# Designing a minibinder against a HicB family protein

The target is a HicB family protein from Eubacteriales.

Target sequence: MKYVYPVIFTQTADCVLVDVPVLDIQTEGTDMADAISMARDSIGLKGITLEDQGLEIPKPTKDIKKESNFSSEGDSLVSFVDIDFSDYRRMIDNRTVRKNVTLPSWLNYKAEQANVNFSKILQDGLISYLGLEQHH

Starting binder sequence: LELRPHKGPSFNILKVFKAGGVVLLLAQNFIKPDRWAVAISNRHKAAVLETTGSANAALRELIKHLEEVKEIFGLTDEEVEEIRRKAEKLIQ

Co-folded model of the target and the binder:
Amino acid sequence: MKYVYPVIFTQTADCVLVDVPVLDIQTEGTDMADAISMARDSIGLKGITLEDQGLEIPKPTKDIKKESNFSSEGDSLVSFVDIDFSDYRRMIDNRTVRKNVTLPSWLNYKAEQANVNFSKILQDGLISYLGLEQHH
Amino acid sequence: LELRPHKGPSFNILKVFKAGGVVLLLAQNFIKPDRWAVAISNRHKAAVLETTGSANAALRELIKHLEEVKEIFGLTDEEVEEIRRKAEKLIQ
Repeated sequence: MKYVYPVIFTQTADCVLVDVPVLDIQTEGTDMADAISMARDSIGLKGITLEDQGLEIPKPTKDIKKESNFSSEGDSLVSFVDIDFSDYRRMIDNRTVRKNVTLPSWLNYKAEQANVNFSKILQDGLISYLGLEQHH
Repeated sequence: LELRPHKGPSFNILKVFKAGGVVLLLAQNFIKPDRWAVAISNRHKAAVLETTGSANAALRELIKHLEEVKEIFGLTDEEVEEIRRKAEKLIQ
């Protein structure tokens, strides 16, 4: 389900400040395009964090006229940023990262001889250690 | 001190201040509230200093790293002293 939040962008000489009053978000971008991306990213992160804490995500207001905490810093513009929190969560859950690890040489030799999938073993080990029961 | 375009989407800006030809943002992580950052930028460069602890700890770390900030942003001693003075005023 998509939500549309009012967002206040404030252009300064050096960056674009972002205020999302409904969610109590204050962030920034290097320019307007980056600020829009940061706003969506911050909204997504804030929303799924609240859900993980068992809290309700504040719904967008219909009031489009907002005072910004940053209005003294430059020229402000009210706009809207859309978010689908389910899609955002799927994107974060499906992202993979690279890790560099060190193994004793005897263990590495045996693992390589057995053609071990290091990534799979590491992932399964972490899931077990952390008590996580979801698989993707 | 890390050269990068912004503090990240999980940090909320609590204070904006301008000193020494740069803009400084004091921010707190809303996921891990003990994590703080000072983001520093001008038209050409941006850098971020992350700290664990408090707003005052983050400002003290900024003060400790002012020589590095001076080199990265090409600041004068007067500009560095302006940043130091404003950061010290914010510490409670």

All structures and binding effects here are model predictions, so experiments might show something different.

## The helix-facing loops and the strand edge

Round 1 makes the binder mutation F30→V, in a loop where the phenylalanine rests against L45 and K46 on a target helix. The variant ranks far below the starting design, which remains the incumbent, the best design so far. No reliable bound arrangement emerges. Valine is hydrophobic but probably too short to cover the leucine and the hydrocarbon stem of the lysine.

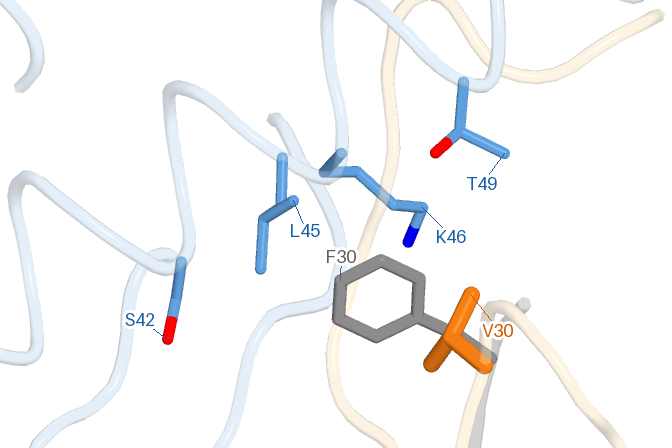
F30→V, with the old side chain in gray, the new one in orange, and target S42, L45, K46 and T49 in blue. These views use one predicted model apiece and draw its polar contacts as dashes; only those that persist from model to model count as bonds in the text.

Round 2 combines I13→N and S41→Y. I13, on binder strand 2, pairs its backbone with target Q26 and lies against target Q26, T27, E28 and F70, while S41, on strand 4, only grazes target D14. Predicted affinity decreases sharply, and the binder has no convincing placement. Lost hydrophobic packing or crowding by tyrosine could be responsible.

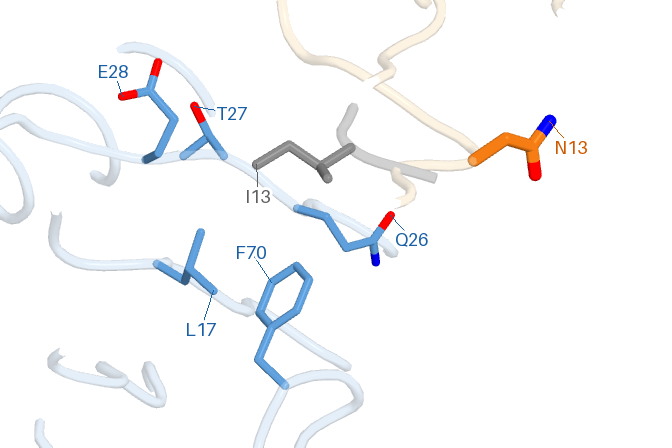
I13→N beside target L17, Q26, T27, E28 and F70.

Round 3 changes two loop residues, K7→R and F30→K. Binder K7 hydrogen-bonds to target T27 and, through its backbone, to E28, while F30 covers target L45 and K46. The pair underperforms badly in silico, leaving the complex poorly defined. A lysine near target K46 may be repelled, though its effect cannot be separated from the arginine's.

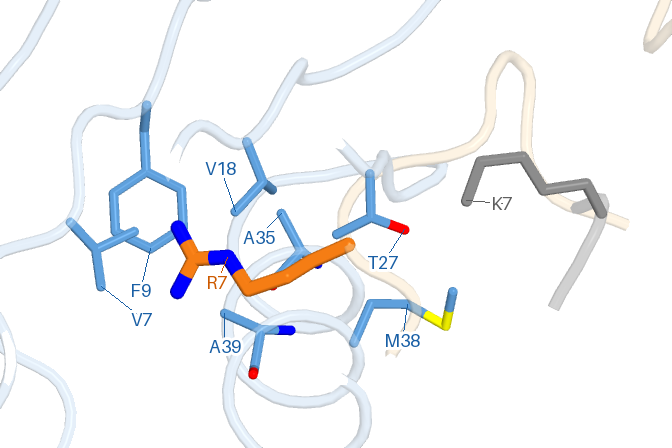
K7→R with target residues including T27, A35 and M38.

In round 4, P5→Y alters a binder loop residue that just brushes target E28 and T30. The variant ranks about level with the incumbent and is not kept. Tyrosine makes the same marginal contacts, suggesting that extra bulk finds little to grip at this edge.

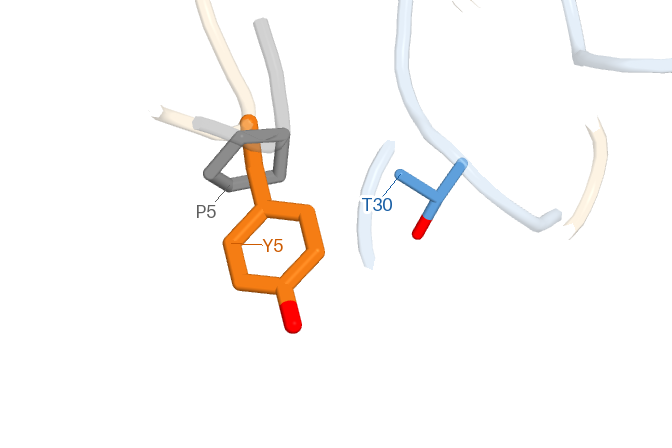
P5→Y next to target T30.

Round 5 tries F30→Q, replacing the ring that lies on target L45 and K46. The result is a much poorer predicted binder, with no dependable docking. Glutamine is longer than valine but polar, so the two single mutations together suggest that this patch needs both size and hydrophobicity.

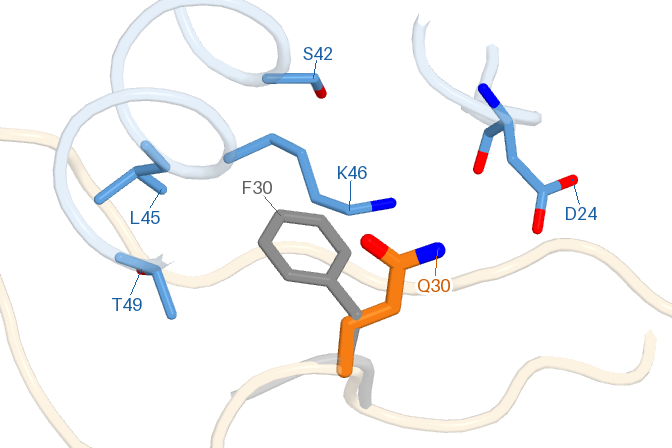
F30→Q among target D24, S42, L45, K46 and T49.

## The acidic patches and the surface between them

Round 6 brings H6→K, N12→M and V23→R. In the binder, loop residue H6 touches target E28 and M38. N12, on strand 2, hydrogen-bonds to the backbone of target D24 and Q26 and contacts I25, while V23, on strand 3, sits against target D14. This design outperforms the start in silico and becomes the incumbent, carrying all three mutations forward.

K6 keeps the contact with target M38 and forms a salt bridge with D34. M12 gives up the hydrogen bonds and lies along target I25 and Q26. R23 leans on target T12 and bridges to both D14 and E73. Elsewhere, binder F30 now reaches target T49, and binder S41 hydrogen-bonds to target D14. Matching positive side chains to acidic patches plausibly explains the gain, but no single mutation can claim it.

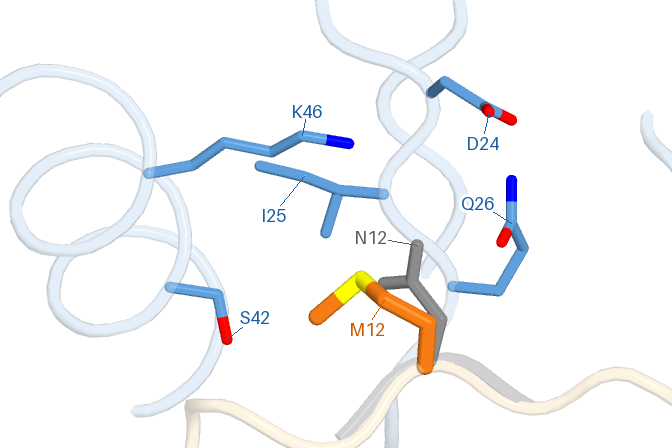
N12→M alongside target D24, I25, Q26, S42 and K46.

Round 7 pairs K6→E, at the lysine that meets target D34 and M38, with N42→S, at a strand 4 residue that skims target D14. The modelled interaction gets much weaker. E6 finds no lasting partner, the binder shifts, and its S41 loses the hydrogen bond to target D14. S42 remains as marginal as the asparagine, so repulsion between E6 and target D34 is the likelier cause.

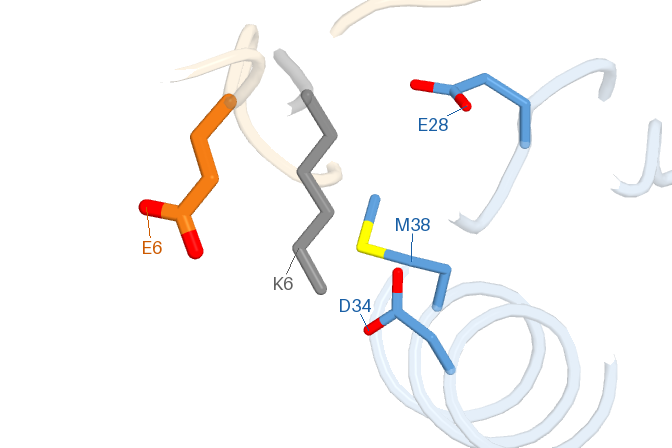
K6→E near target E28, D34 and M38.

Round 8 mutates neighbors on binder strand 2, F11→L and M12→V. F11 has only glancing contact with target Q26 and T27, whereas M12 rests on I25 and Q26. The variant ranks far lower and cannot be placed reliably. Valine may lack methionine's reach, or F11 may help support the binder's own fold.

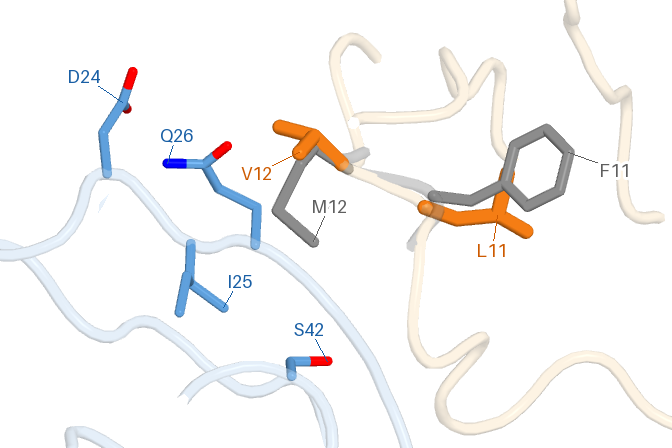
M12→V and F11→L with target D24, I25, Q26 and S42.

Round 9 tests P9→H. This binder loop proline nestles against D41, S42 and L45 of the target helix, with a backbone hydrogen bond to S42. Predicted affinity decreases steeply, and no clear binding mode remains. Proline is compact and restricts the backbone, so a larger, polar histidine probably disturbs both the fit and the loop's shape.

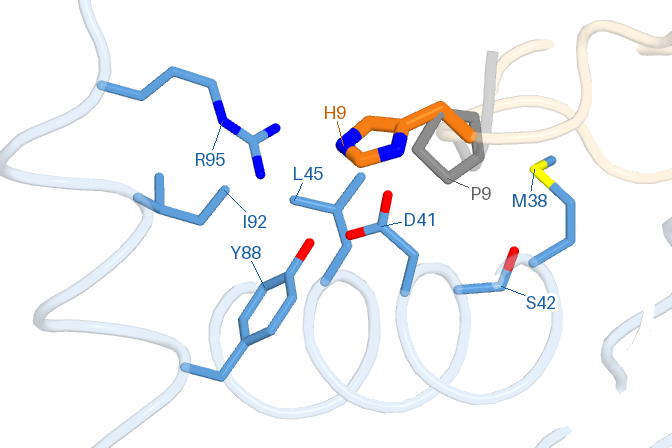
P9→H with target residues including M38, D41, S42 and L45.

In round 10, R23→E reverses the charge of the binder residue that contacts target T12 and pairs with D14 and E73. The design is a far poorer predicted binder, without a trustworthy bound structure. Glutamate would face two other carboxylates, so the result supports the idea that arginine's positive charge matters here.

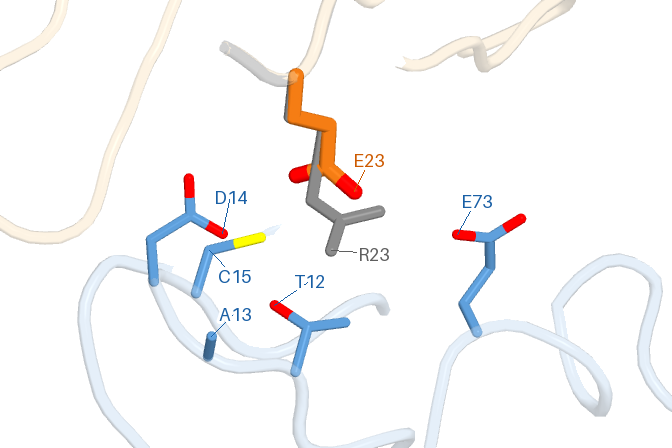
R23→E amid target T12, A13, D14, C15 and E73.

Round 11 makes I13→Q alone, where the binder's strand pairs with target Q26 and the isoleucine also meets T27, E28 and F70. It underperforms the incumbent by a wide margin in silico, and its position on the target is uncertain. Glutamine could in principle make the same backbone hydrogen bond, which points to isoleucine's hydrophobic, strand-favoring side chain as the missing ingredient. The asparagine in round 2 fits this reading.

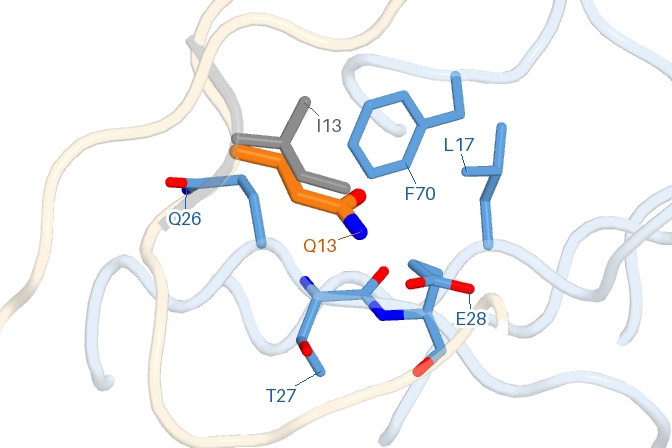
I13→Q beside target L17, Q26, T27, E28 and F70.

## Around target E28 and the neighboring helix

Round 12 combines K6→F, K7→Y and F30→S. In the incumbent, K6 engages target D34 and M38, K7 forms a salt bridge with target E28, and F30 covers target L45, K46 and T49. The modelled interaction gets far weaker, and no credible complex forms. Removing two charges and a large hydrophobic contact at once leaves several possible causes.

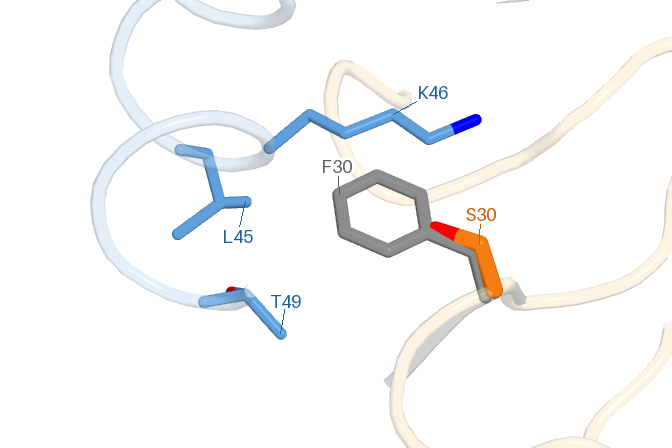
F30→S facing target L45, K46 and T49.

Round 13 isolates K6→F, exchanging the lysine that pairs with target D34 and touches M38 for an aromatic ring. The variant ranks much lower. F6 lies against target E28, while binder K7 takes over the contacts with D34 and M38. Further away, binder M12, F30 and S41 lose their links to target I25, T49 and D14, respectively. The loop seems to rearrange at a cost to the wider interface, so supplying the salt bridge from next door is apparently not enough.

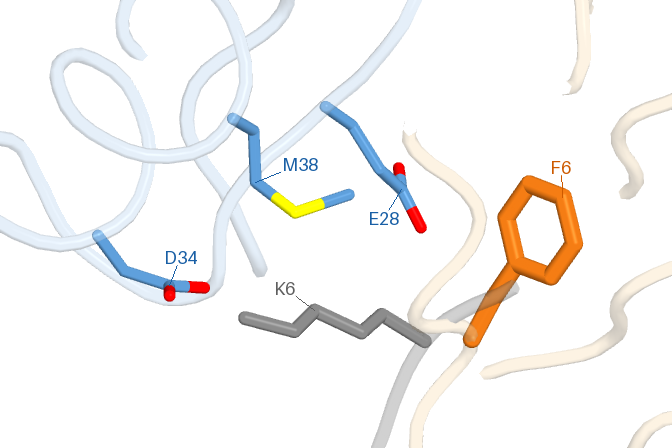
K6→F near target E28, D34 and M38.

Round 14 introduces A39→K and R43→P. A39, on binder strand 4, has no consistent target contact, and loop residue R43 only brushes target A13 and D14. Predicted affinity increases, and both mutations pass into the new incumbent. K39 reaches target E28 and forms a salt bridge, while P43 settles against target A13. The added charge pair and a stiffer loop may each help, but their shares are unknown.

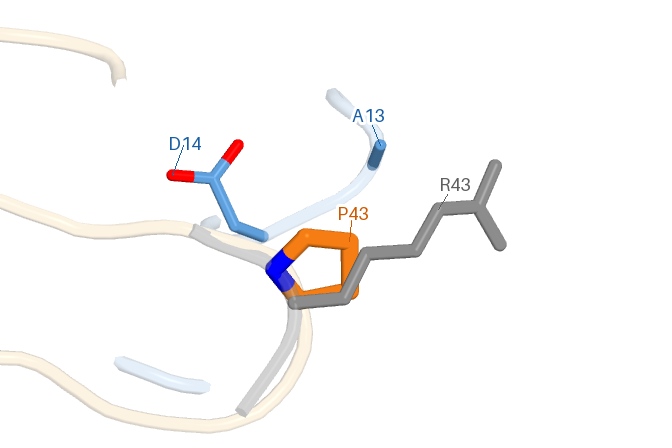
R43→P next to target A13 and D14.

Round 15 changes three binder loop residues with P9→A, F30→W and I31→Y. On the target helix, P9 contacts M38, D41 and L45 and hydrogen-bonds through its backbone to S42. Binder F30 covers target L45, K46 and T49, and I31 also touches L45. The combination underperforms heavily in silico and yields no well-defined complex. Alanine may loosen its loop, or the two larger rings may crowd the helix. Tryptophan cannot be judged separately.

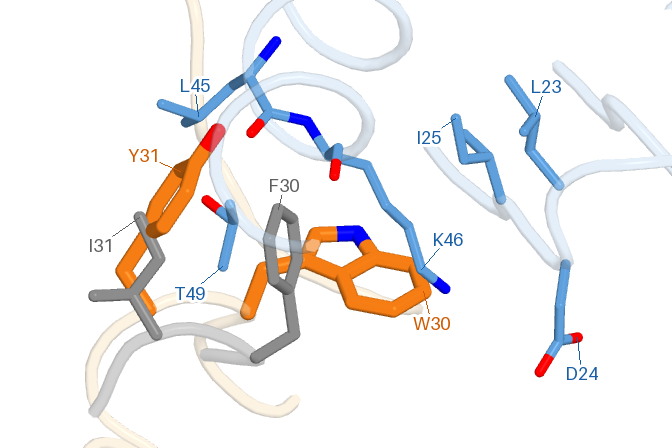
F30→W and I31→Y with target residues including I25, L45, K46 and T49.

Round 16 makes K7→L, at a binder loop lysine that hydrogen-bonds to target T27 and forms a salt bridge with E28. The variant is a better predicted binder and becomes the incumbent. L7 holds target E28 only through a backbone hydrogen bond. Binder K6, P9 and L25 gain packing against target D34, S42 and L17, respectively, while binder M12 loses target Q26 and binder I31 loses target L45. With K39 already paired to target E28, a second lysine may be dispensable, although leucine's own contacts do not explain the gain.

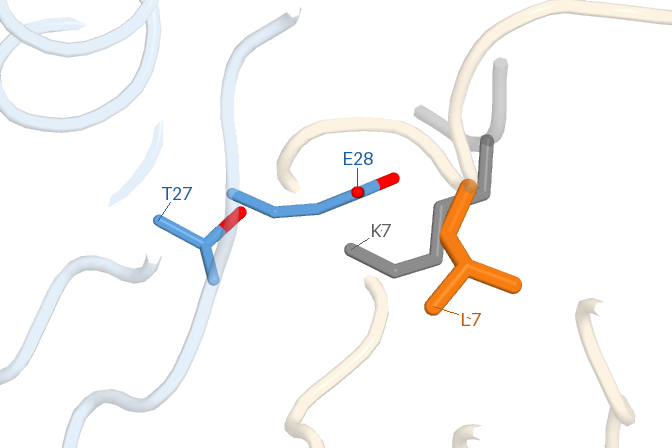
K7→L alongside target T27 and E28.

## The interface as a whole

The best design is the one from round 16, which ranks far higher than the start and has a confidently predicted interface. It carries H6→K, K7→L, N12→M, V23→R, A39→K and R43→P.

Final binder sequence: LELRPKLGPSFMILKVFKAGGVRLLLAQNFIKPDRWAVKISNPHKAAVLETTGSANAALRELIKHLEEVKEIFGLTDEEVEEIRRKAEKLIQ

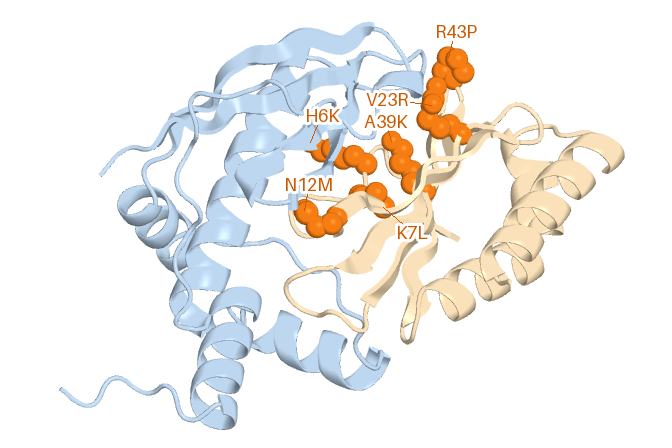
The final complex, with the target in pale blue, the binder in pale orange, and side chains that differ from the start as orange spheres.

The predictions favor a binder built on hydrophobic anchors. Binder position 30 suits a large nonpolar ring over target L45, K46 and T49, and position 9 a compact proline against the same helix. Position 13 suits isoleucine, which pairs its backbone with the target strand at Q26 and reaches F70. Binder M12, V16 and L25 add packing against target I25, F70 and L17, respectively.

Around these anchors, the predictions favor long, positive side chains facing the target's acids: binder K6 at target D34, R23 at D14 and E73, and K39 at E28, though K39 is tested only together with P43. With K39 present, position 7 does better as leucine than as lysine, so the placement of charge seems to matter more than its amount.

The same predictions argue against small or polar residues at binder position 30, polar amides at 13, histidine at 9, phenylalanine at 6, and negative charges facing the acidic patches.